Side-chain preferences of a nanobody against an Enterobacterales response regulator

The starting design is a 119-residue nanobody that sits against a largely helical patch of a response regulator transcription factor from Enterobacterales, using all three CDRs and part of its framework.

The target sequence, possibly a single domain of the protein: MNKPKQKNKLRLGVSDESPFIFYSIQNILVKEFSELDIISYPVEADHLLSVIREDMPDILITDFCFNFERNDVNGVKKIEQIHKKNPDLKTIIFTAQNSQAILKSILQIPVNAIVHKRDDIRDLVKAFNWVCSSNTGIYYSEQMKNLMLSAPADPAQTLLSPSEVEVIRLFAIGYSLMEIAKARKRSISTVATQKYNAMRKLQLQSNTDLIKYVFAQELI

The starting nanobody: QWQLVESGGGLVQAGGSLRLSCTASGFTFSTATMGWYRQTAGNEREWVAFIVFTGVIVYADSVKGRFTISRDNAKNTVYLQMNSLKPEDTAVYYCAAIRLVSGRLRAYWGQGTPVTVSS

Here is the predicted structure of the unmutated complex.
């Protein structure tokens, strides 16, 4: 009886809204790892979880995904849900996110690597090797080392609450504090305090800088 | 059904100019915050410029002084005038619209228009 010689192919899921990101990952990793199946996964959290349930990868590369409908305003709940339902799934965060506060909020989740999209693509290869080698701890790409490890954080002071994120998002697209208060069914003083606390935590001095921050961090 | 249609991309020499347009339909344009992102060959999407529906304008530092965003609410159109173009401006440019719909923020994205700046 002729039994096929079967090596276990690693199955890599890639969840990113850019098809260009998917093809770049495919090009670099297939050259380095000949026994790799790469699959494009949905970005939206509920779709992603559904696809993972039907077609589980060994490793997932994913970015944050802000989702107002799921009250995931920091983008962390998507990652939490994935790990809660799939505790053995290895995860590489591949992101352009620059907010230390948001990035540090994932430290409560056992992610395996964090790679910045602006770093050399070879850092993604190193992260993949790290994850495949069953290392303990988190691999950080070069820019992520600078963001995550360069100074002790005060997480309680720098972590935005869901309400703070929602208020600054609405403010950034043009709503007044009165309009925000009405839409959120809160007092104007509560909304003003939430905006002030967000600006203080982010060390922003002007409304223009706040608007730029919201768009630069893709909190929209 | 909503739609965002970008136009005006193409090939241009360094130092040249292009004007991108984005025409919107299927939602109330005058209360939408409009803007542009771009995505380079290096897989990074970055914001470029936004014009808030109240008229406030913000630019990324990399384009400030060279690019000008404007809107025409009568034509449901947002424009990006790009002057003094550099090879680093080569990217696919995406129009974006953000509005509040039934108490929720909704973001809409166009299909993108490629811009190539040759040296």
């Amino acid at each position: 009886m002729n039994k096929p010689k079967q090596k276990n192919k690693l199955r890599l899921g890639v969840s990113d809204e850019s098809p260009f990101i998917f093809y770049s990952i495919q090009n670099i990793l297939v050259k380095e790892f000949s026994e790799l199946d790469i699959i494009s996964y949905p970005v939206e959290a509920d779709h992603l979880l559904s696809v993972i349930r039907e077609d589980m990868p060994d490793i997932l590369i994913t970015d944050f995904c802000f989702n107002f409908e799921r009250n995931d305003v920091n983008g962390v709940k998507k990652i939490e849900q994935i790990h809660k339902k799939n505790p053995d799934l290895k995860t590489i965060i591949f992101t352009a996110q620059n907010s230390q506060a948001i990035l540090k909020s994932i430290l409560q989740i056992p992610v395996n690597a964090i790679v910045h999209k602006r770093d050399d693509i070879r850092d993604l290869v190193k992260a993949f090797n790290w994850v495949c080698s069953s290392n303990t701890g988190i691999y950080y790409s070069e820019q992520m080392k600078n963001l995550m490890l360069s100074a002790p954080a005060d997480p309680a002071q720098t972590l935005l609450s869901p309400s703070e994120v929602e208020v600054i998002r609405l403010f950034a697209i043009g709503y007044s504090l009165m309009e925000i208060a009405k839409a959120r069914k809160r007092s104007i003083s509560t909304v003003a305090t939430q905006k002030y606390n967000a600006m203080r935590k982010l060390q922003l001095q002007s409304n223009t800088d706040l608007i730029k921050y919201v768009f630069a961090q893709e909190l929209i | 059904q909503w739609q965002l249609v970008e136009s005006g991309g193409g090939l241009v020499q360094a130092g040249g100019s292009l004007r991108l347009s984005c025409t919107a339909s299927g939602f109330t344009f005058s209360t939408a915050t409009m803007g542009w992102y771009r995505q380079t060959a290096g897989n990074e999407r970055e914001w470029v410029a936004f014009i808030v529906f109240t008229g406030v304008i913000v630019y990324a530092d990399s384009v400030k002084g060279r690019f000008t965003i404007s809107r025409d609410n009568a034509k449901n159109t947002v424009y990006l005038q790009m002057n003094s173009l550099k090879p680093e401006d080569t990217a696919v440019y995406y129009c974006a619209a953000i509005r509040l719909v039934s108490g929720r923020l909704r973001a809409y994205w166009g299909q993108g228009t490629p811009v190539t700046v040759s040296s």

Residues are numbered sequentially along each chain, with no antibody numbering scheme. All structures here are models, and every effect on binding is computed from them rather than measured.

The nanobody's T33, V52, F53, I98 and L105 surround target I173, while its W47, F50 and I98 gather around target F215. Binder V58 rests on target I211 and K212, and framework residues E44 and D61 form salt bridges with target R118 and K212, respectively. Each step is compared with the template, meaning the best design up to that point.

Step 1, R104K in CDR3, leaves computed binding about the same. The arginine lies against target E69, whereas the lysine only grazes it. The positive charge is preserved, and the closer contact seems to add little. The template keeps R104.

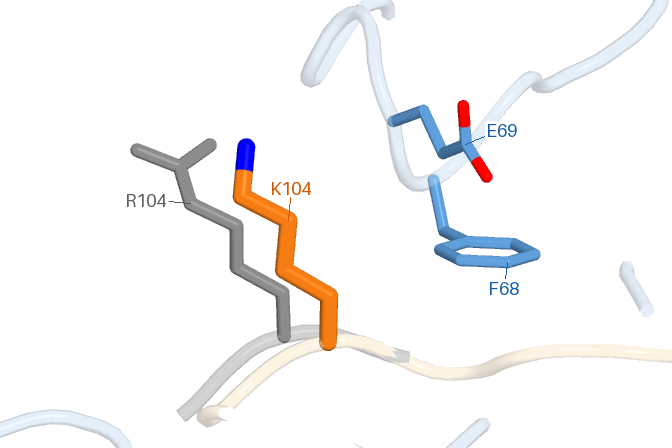
R104K beside target F68 and E69, with the old side chain in gray, the new one in orange and target residues in blue. These views use one predicted model apiece and draw its polar contacts as dashes; the text goes by what most predictions agree on, which may be fewer bonds.

Step 2, V58H in CDR2, is predicted to weaken binding. Valine fits against target I211 and K212, but the histidine variant cannot be placed reliably. A larger, more polar ring may be a poor match for that stretch of helix, and V58 stays.

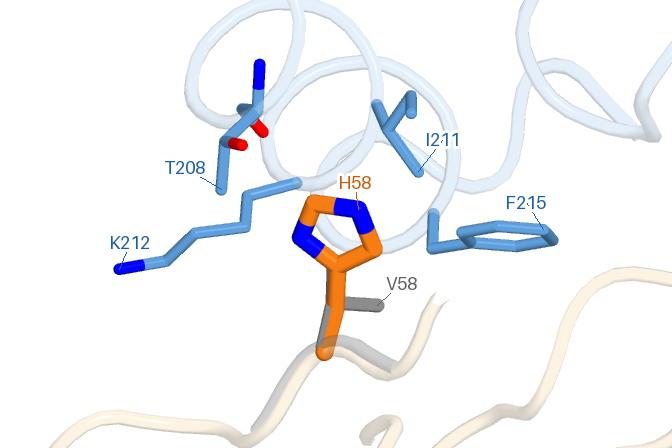
V58H laid onto the template's pose, near target I211, K212 and F215.

Step 3 is V52L, also in CDR2, and it is predicted to bind far better. Valine touches only target I173, while leucine, a carbon longer, also reaches G174 and I211. The pose shifts, and binder E44 and R104 lose their packing on target K117 and E69, respectively. Filling the nonpolar space between the target isoleucines plausibly outweighs those losses. This variant becomes the template.

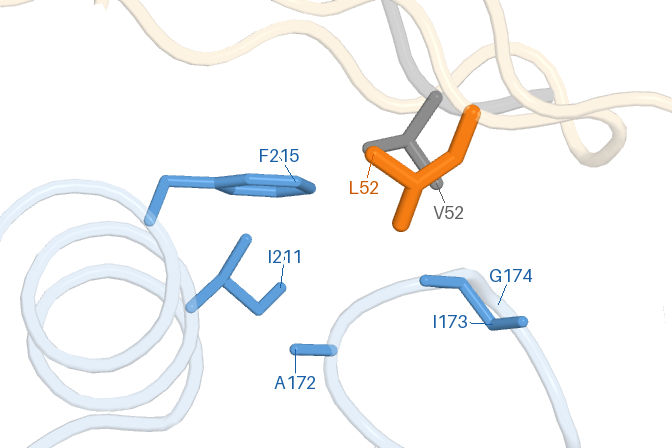
V52L with target I173, G174 and I211.

With T33W in CDR1, step 4, computed binding goes down sharply. Threonine both touches target I173 and hydrogen bonds to its backbone. The tryptophan variant has no dependable pose, so the cause is uncertain, but an indole is probably too bulky to sit so close to the target's main chain. T33 is retained.

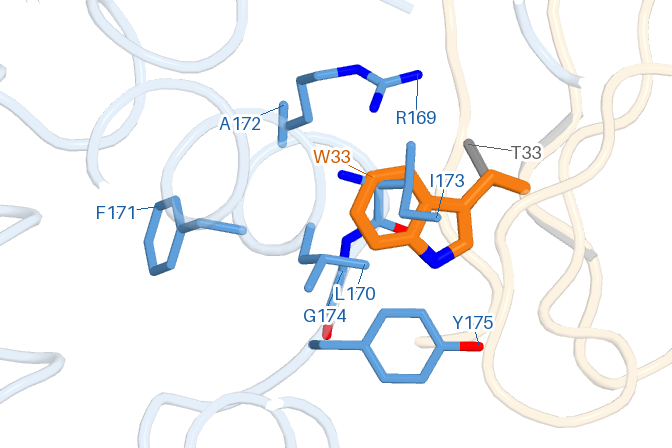
T33W overlaid on the template's pose, alongside target R169 through Y175.

Step 5, L100I in CDR3, is expected to reduce affinity greatly. In the template the leucine contacts target L170 and Y175. Isoleucine keeps those partners, but the nanobody shifts. The contacts alone don't explain the drop, though branching next to the backbone may force a less favorable fit. The substitution is dropped.

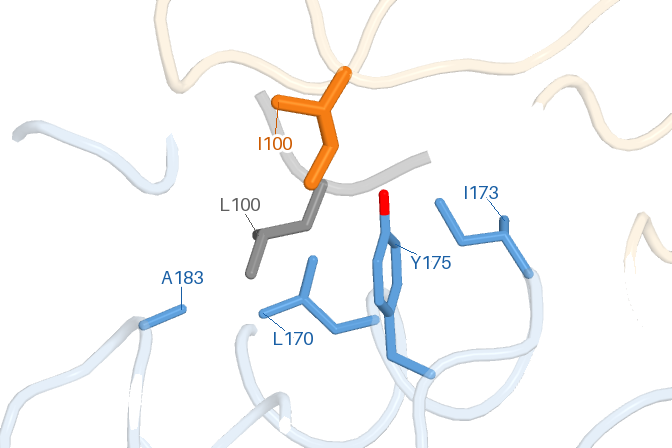
L100I among target L170, I173 and Y175.

In step 6, L52S scores far below the template. Leucine's reach across target I173, G174 and I211 gives way to a variant whose placement is uncertain. Serine is short and polar, so it presumably leaves that hydrophobic space unfilled. L52 stays.

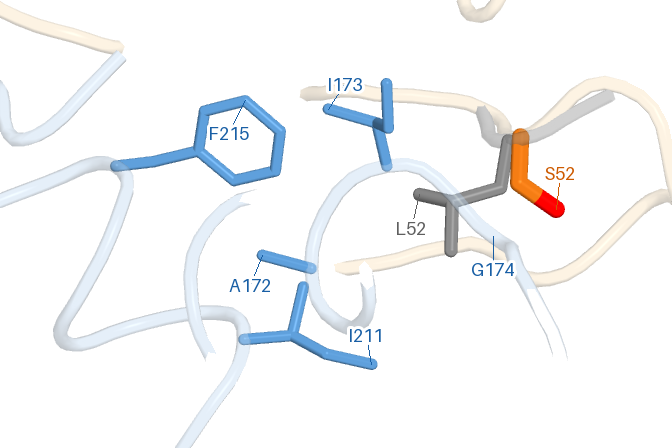
L52S placed on the template's pose, near target I173, G174 and I211.

Step 7, F50L at the start of CDR2, is predicted to bind worse. Leucine still meets target F215, as phenylalanine does, but a contact that binder V58 makes with F215 in the template disappears. Packing around the target ring seems to rearrange, although that may not be the cause of the loss. The template is unchanged.

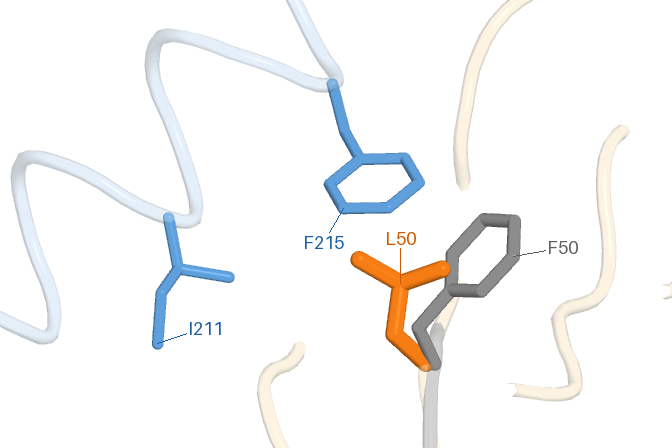
F50L near target I211 and F215, with the old binder laid onto the new pose.

Step 8 combines F50L + F53I, and computed binding falls steeply. Binder position 50 again stays on target F215 while V58 loses it. In CDR2, F53 spans target I173, G174 and Y175, but isoleucine reaches only G174. Elsewhere, binder G103 gains a main-chain hydrogen bond with target F68, and binder E44 comes near the similarly charged target E218. Since the result is worse than for F50L alone, losing the ring at 53 probably adds its own cost. Neither substitution is kept.

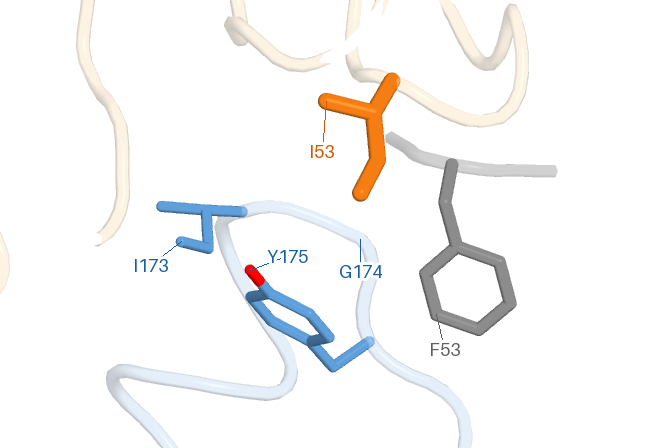
F53I, from the paired substitution, with target I173, G174 and Y175.

Step 9, Y59L + R104S, is predicted to weaken binding. In CDR2, both tyrosine and leucine at 59 merely brush target K212, and neither arginine nor serine at 104 holds a lasting contact here. The pose moves, however, bringing binder K64 close to target K212. Repulsion between the lysines could contribute, but the effect cannot be assigned to either substitution, and both are discarded.

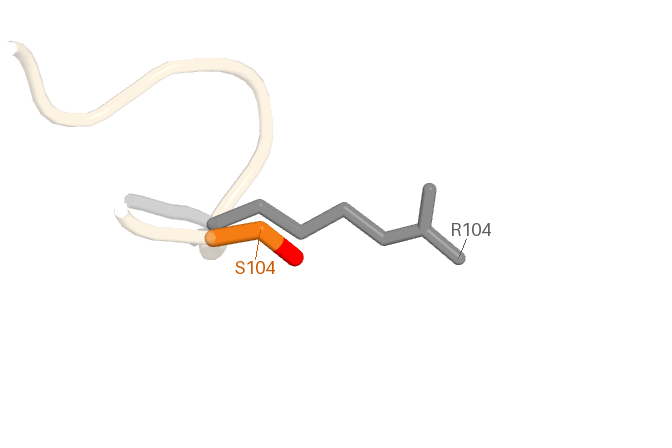
R104S with the old binder laid onto the new pose and no target residue close enough to draw.

Step 10, L105I in CDR3, is expected to enhance affinity. Both isomers lie against target R169, L170 and I173, so the contacts offer no clear explanation. Isoleucine's shape may suit this helical surface more closely or steady the loop. The same exchange is costly at binder position 100, which shows how much a conservative change depends on its surroundings. I105 joins the template.

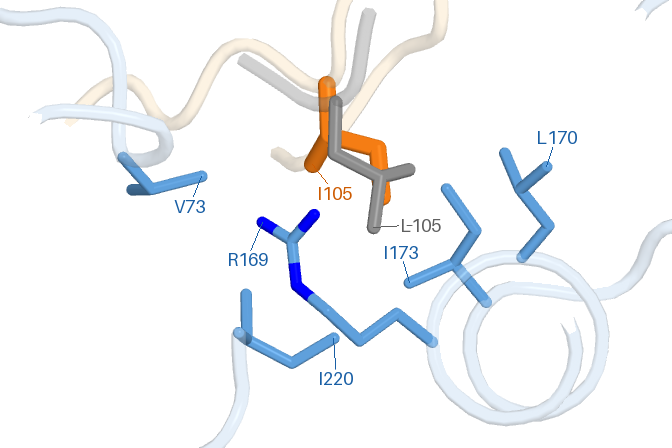
L105I against target R169, L170 and I173.

In step 11, F50T + Y108V, computed binding goes up. Threonine maintains the contact with target F215, and CDR3 position 108 has no consistent contact before or after. Binder L100 gains a backbone hydrogen bond to target Y175, while binder F53 and V58 let go of target I173 and F215, respectively. That V58 contact also vanishes with F50L, so its loss alone is unlikely to explain step 7. The pair may help the loops settle differently, but neither substitution is tested alone to settle the credit. Both are carried forward.

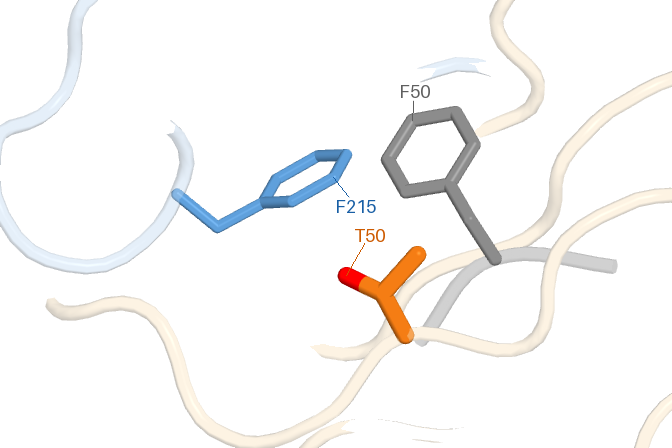
F50T next to target F215.

Step 12 makes F53I by itself, and it scores below the new template. Phenylalanine covers target G174 and Y175. Isoleucine keeps only G174, and the neighboring binder T54 loses its own hold on that glycine. This supports the reading of step 8, that a flat ring reaches along this target loop better than a shorter, branched chain. F53 remains.

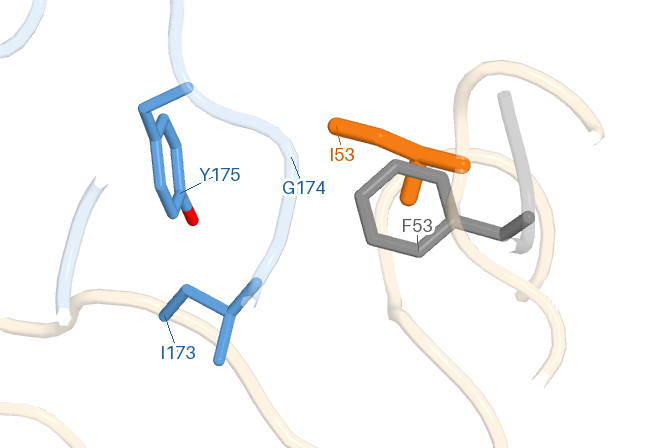
F53I as a single substitution, beside target I173, G174 and Y175.

Step 13, I98E in CDR3, is predicted to bind much worse. Isoleucine bridges target I173, F215 and I220, whereas glutamate touches only I220. A salt bridge that the template now has between binder R104 and target E17 goes too. The likely problem is a carboxylate among nonpolar side chains, where it sheds water without gaining a charged partner. The template keeps I98.

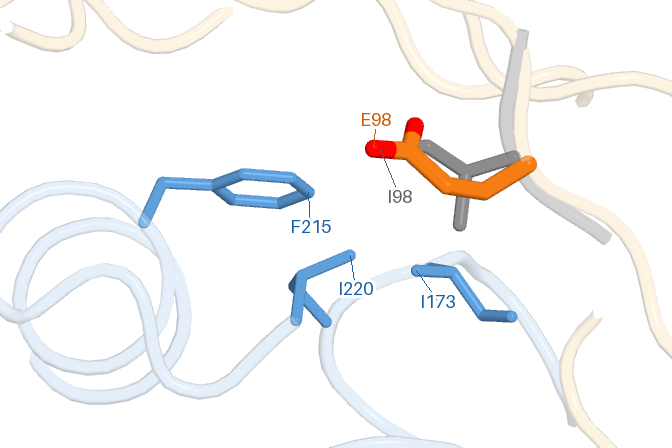
I98E with target I173, F215 and I220, the old binder laid onto the new pose.

A large reduction in affinity is expected for step 14, V58Y. Valine sits on target I211 and K212, while tyrosine contacts T208 and I211 in a shifted pose. Binder E44 and F53 regain target K117 and I173, respectively, but binder L52 comes off target I211, T54 comes off G174, and L100 loses its hydrogen bond to Y175. Taken with V58H, this suggests there is too little room for a ring at 58. Valine stays.

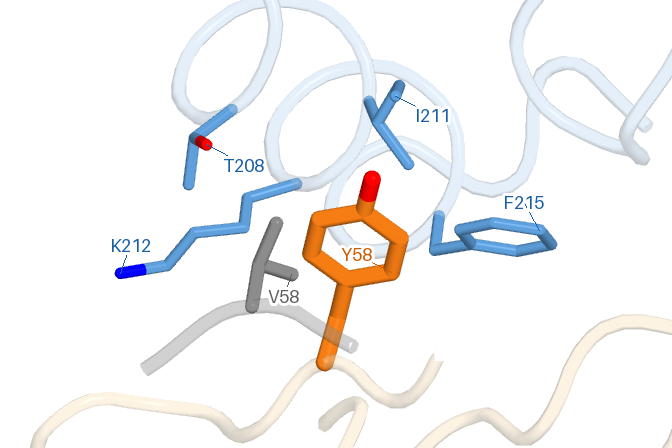
V58Y beside target T208, I211 and K212.

Step 15, L52D, is predicted to weaken binding severely. Leucine nestles against target I173, G174 and I211, and no trustworthy pose emerges with aspartate. As with serine, a short polar side chain probably cannot replace that packing, and burying a charge would add a further penalty. It is not adopted.

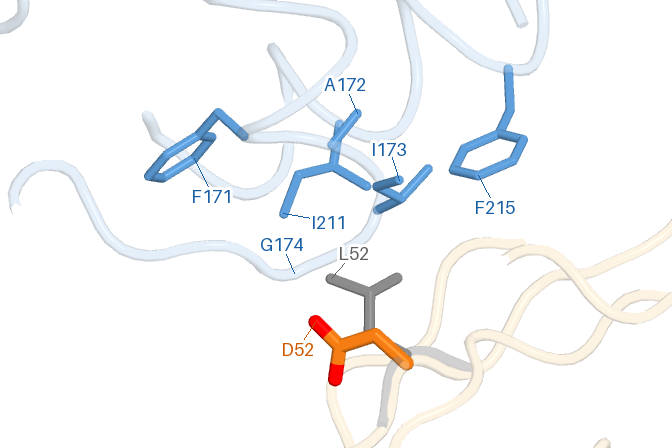
L52D superimposed on the template's pose, near target I173, G174 and I211.

The best design overall is the template from step 11, carrying F50T + V52L + L105I + Y108V. It is predicted to bind far better than the start, and its interface is modelled with confidence.

Its sequence: QWQLVESGGGLVQAGGSLRLSCTASGFTFSTATMGWYRQTAGNEREWVATILFTGVIVYADSVKGRFTISRDNAKNTVYLQMNSLKPEDTAVYYCAAIRLVSGRIRAVWGQGTPVTVSS

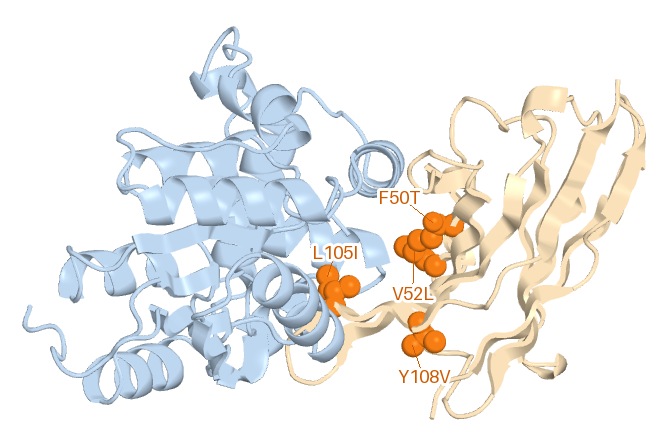
The final complex, with the target in pale blue, the binder in pale orange and side chains that differ from the start as orange spheres.

Taken together, the predictions favor a binder that closely covers the hydrophobic surface formed by target L170, I173, Y175, I211, F215 and I220. On the nanobody, that means leucine at 52 to reach from target I173 to I211, isoleucine at 98, and an aromatic ring at 53 against target G174 and Y175. Branching matters, with leucine preferred at 100 and isoleucine at 105. Compact residues are favored at 33, where threonine hydrogen bonds to the target backbone, and at 58, where valine fits. Threonine at 50 is supported only in company with valine at 108.

In the final model, binder W47 adds packing around target F215, and salt bridges link binder E44 to target R118, D61 to K212, and R104 and R106 to E17, though these steps do not establish how much each contributes. The predictions argue against short polar residues at binder position 52, negative charge at 52 or 98, and bulky rings at 33 or 58. More tentatively, they also disfavor poses that bring a positive charge up to target K212.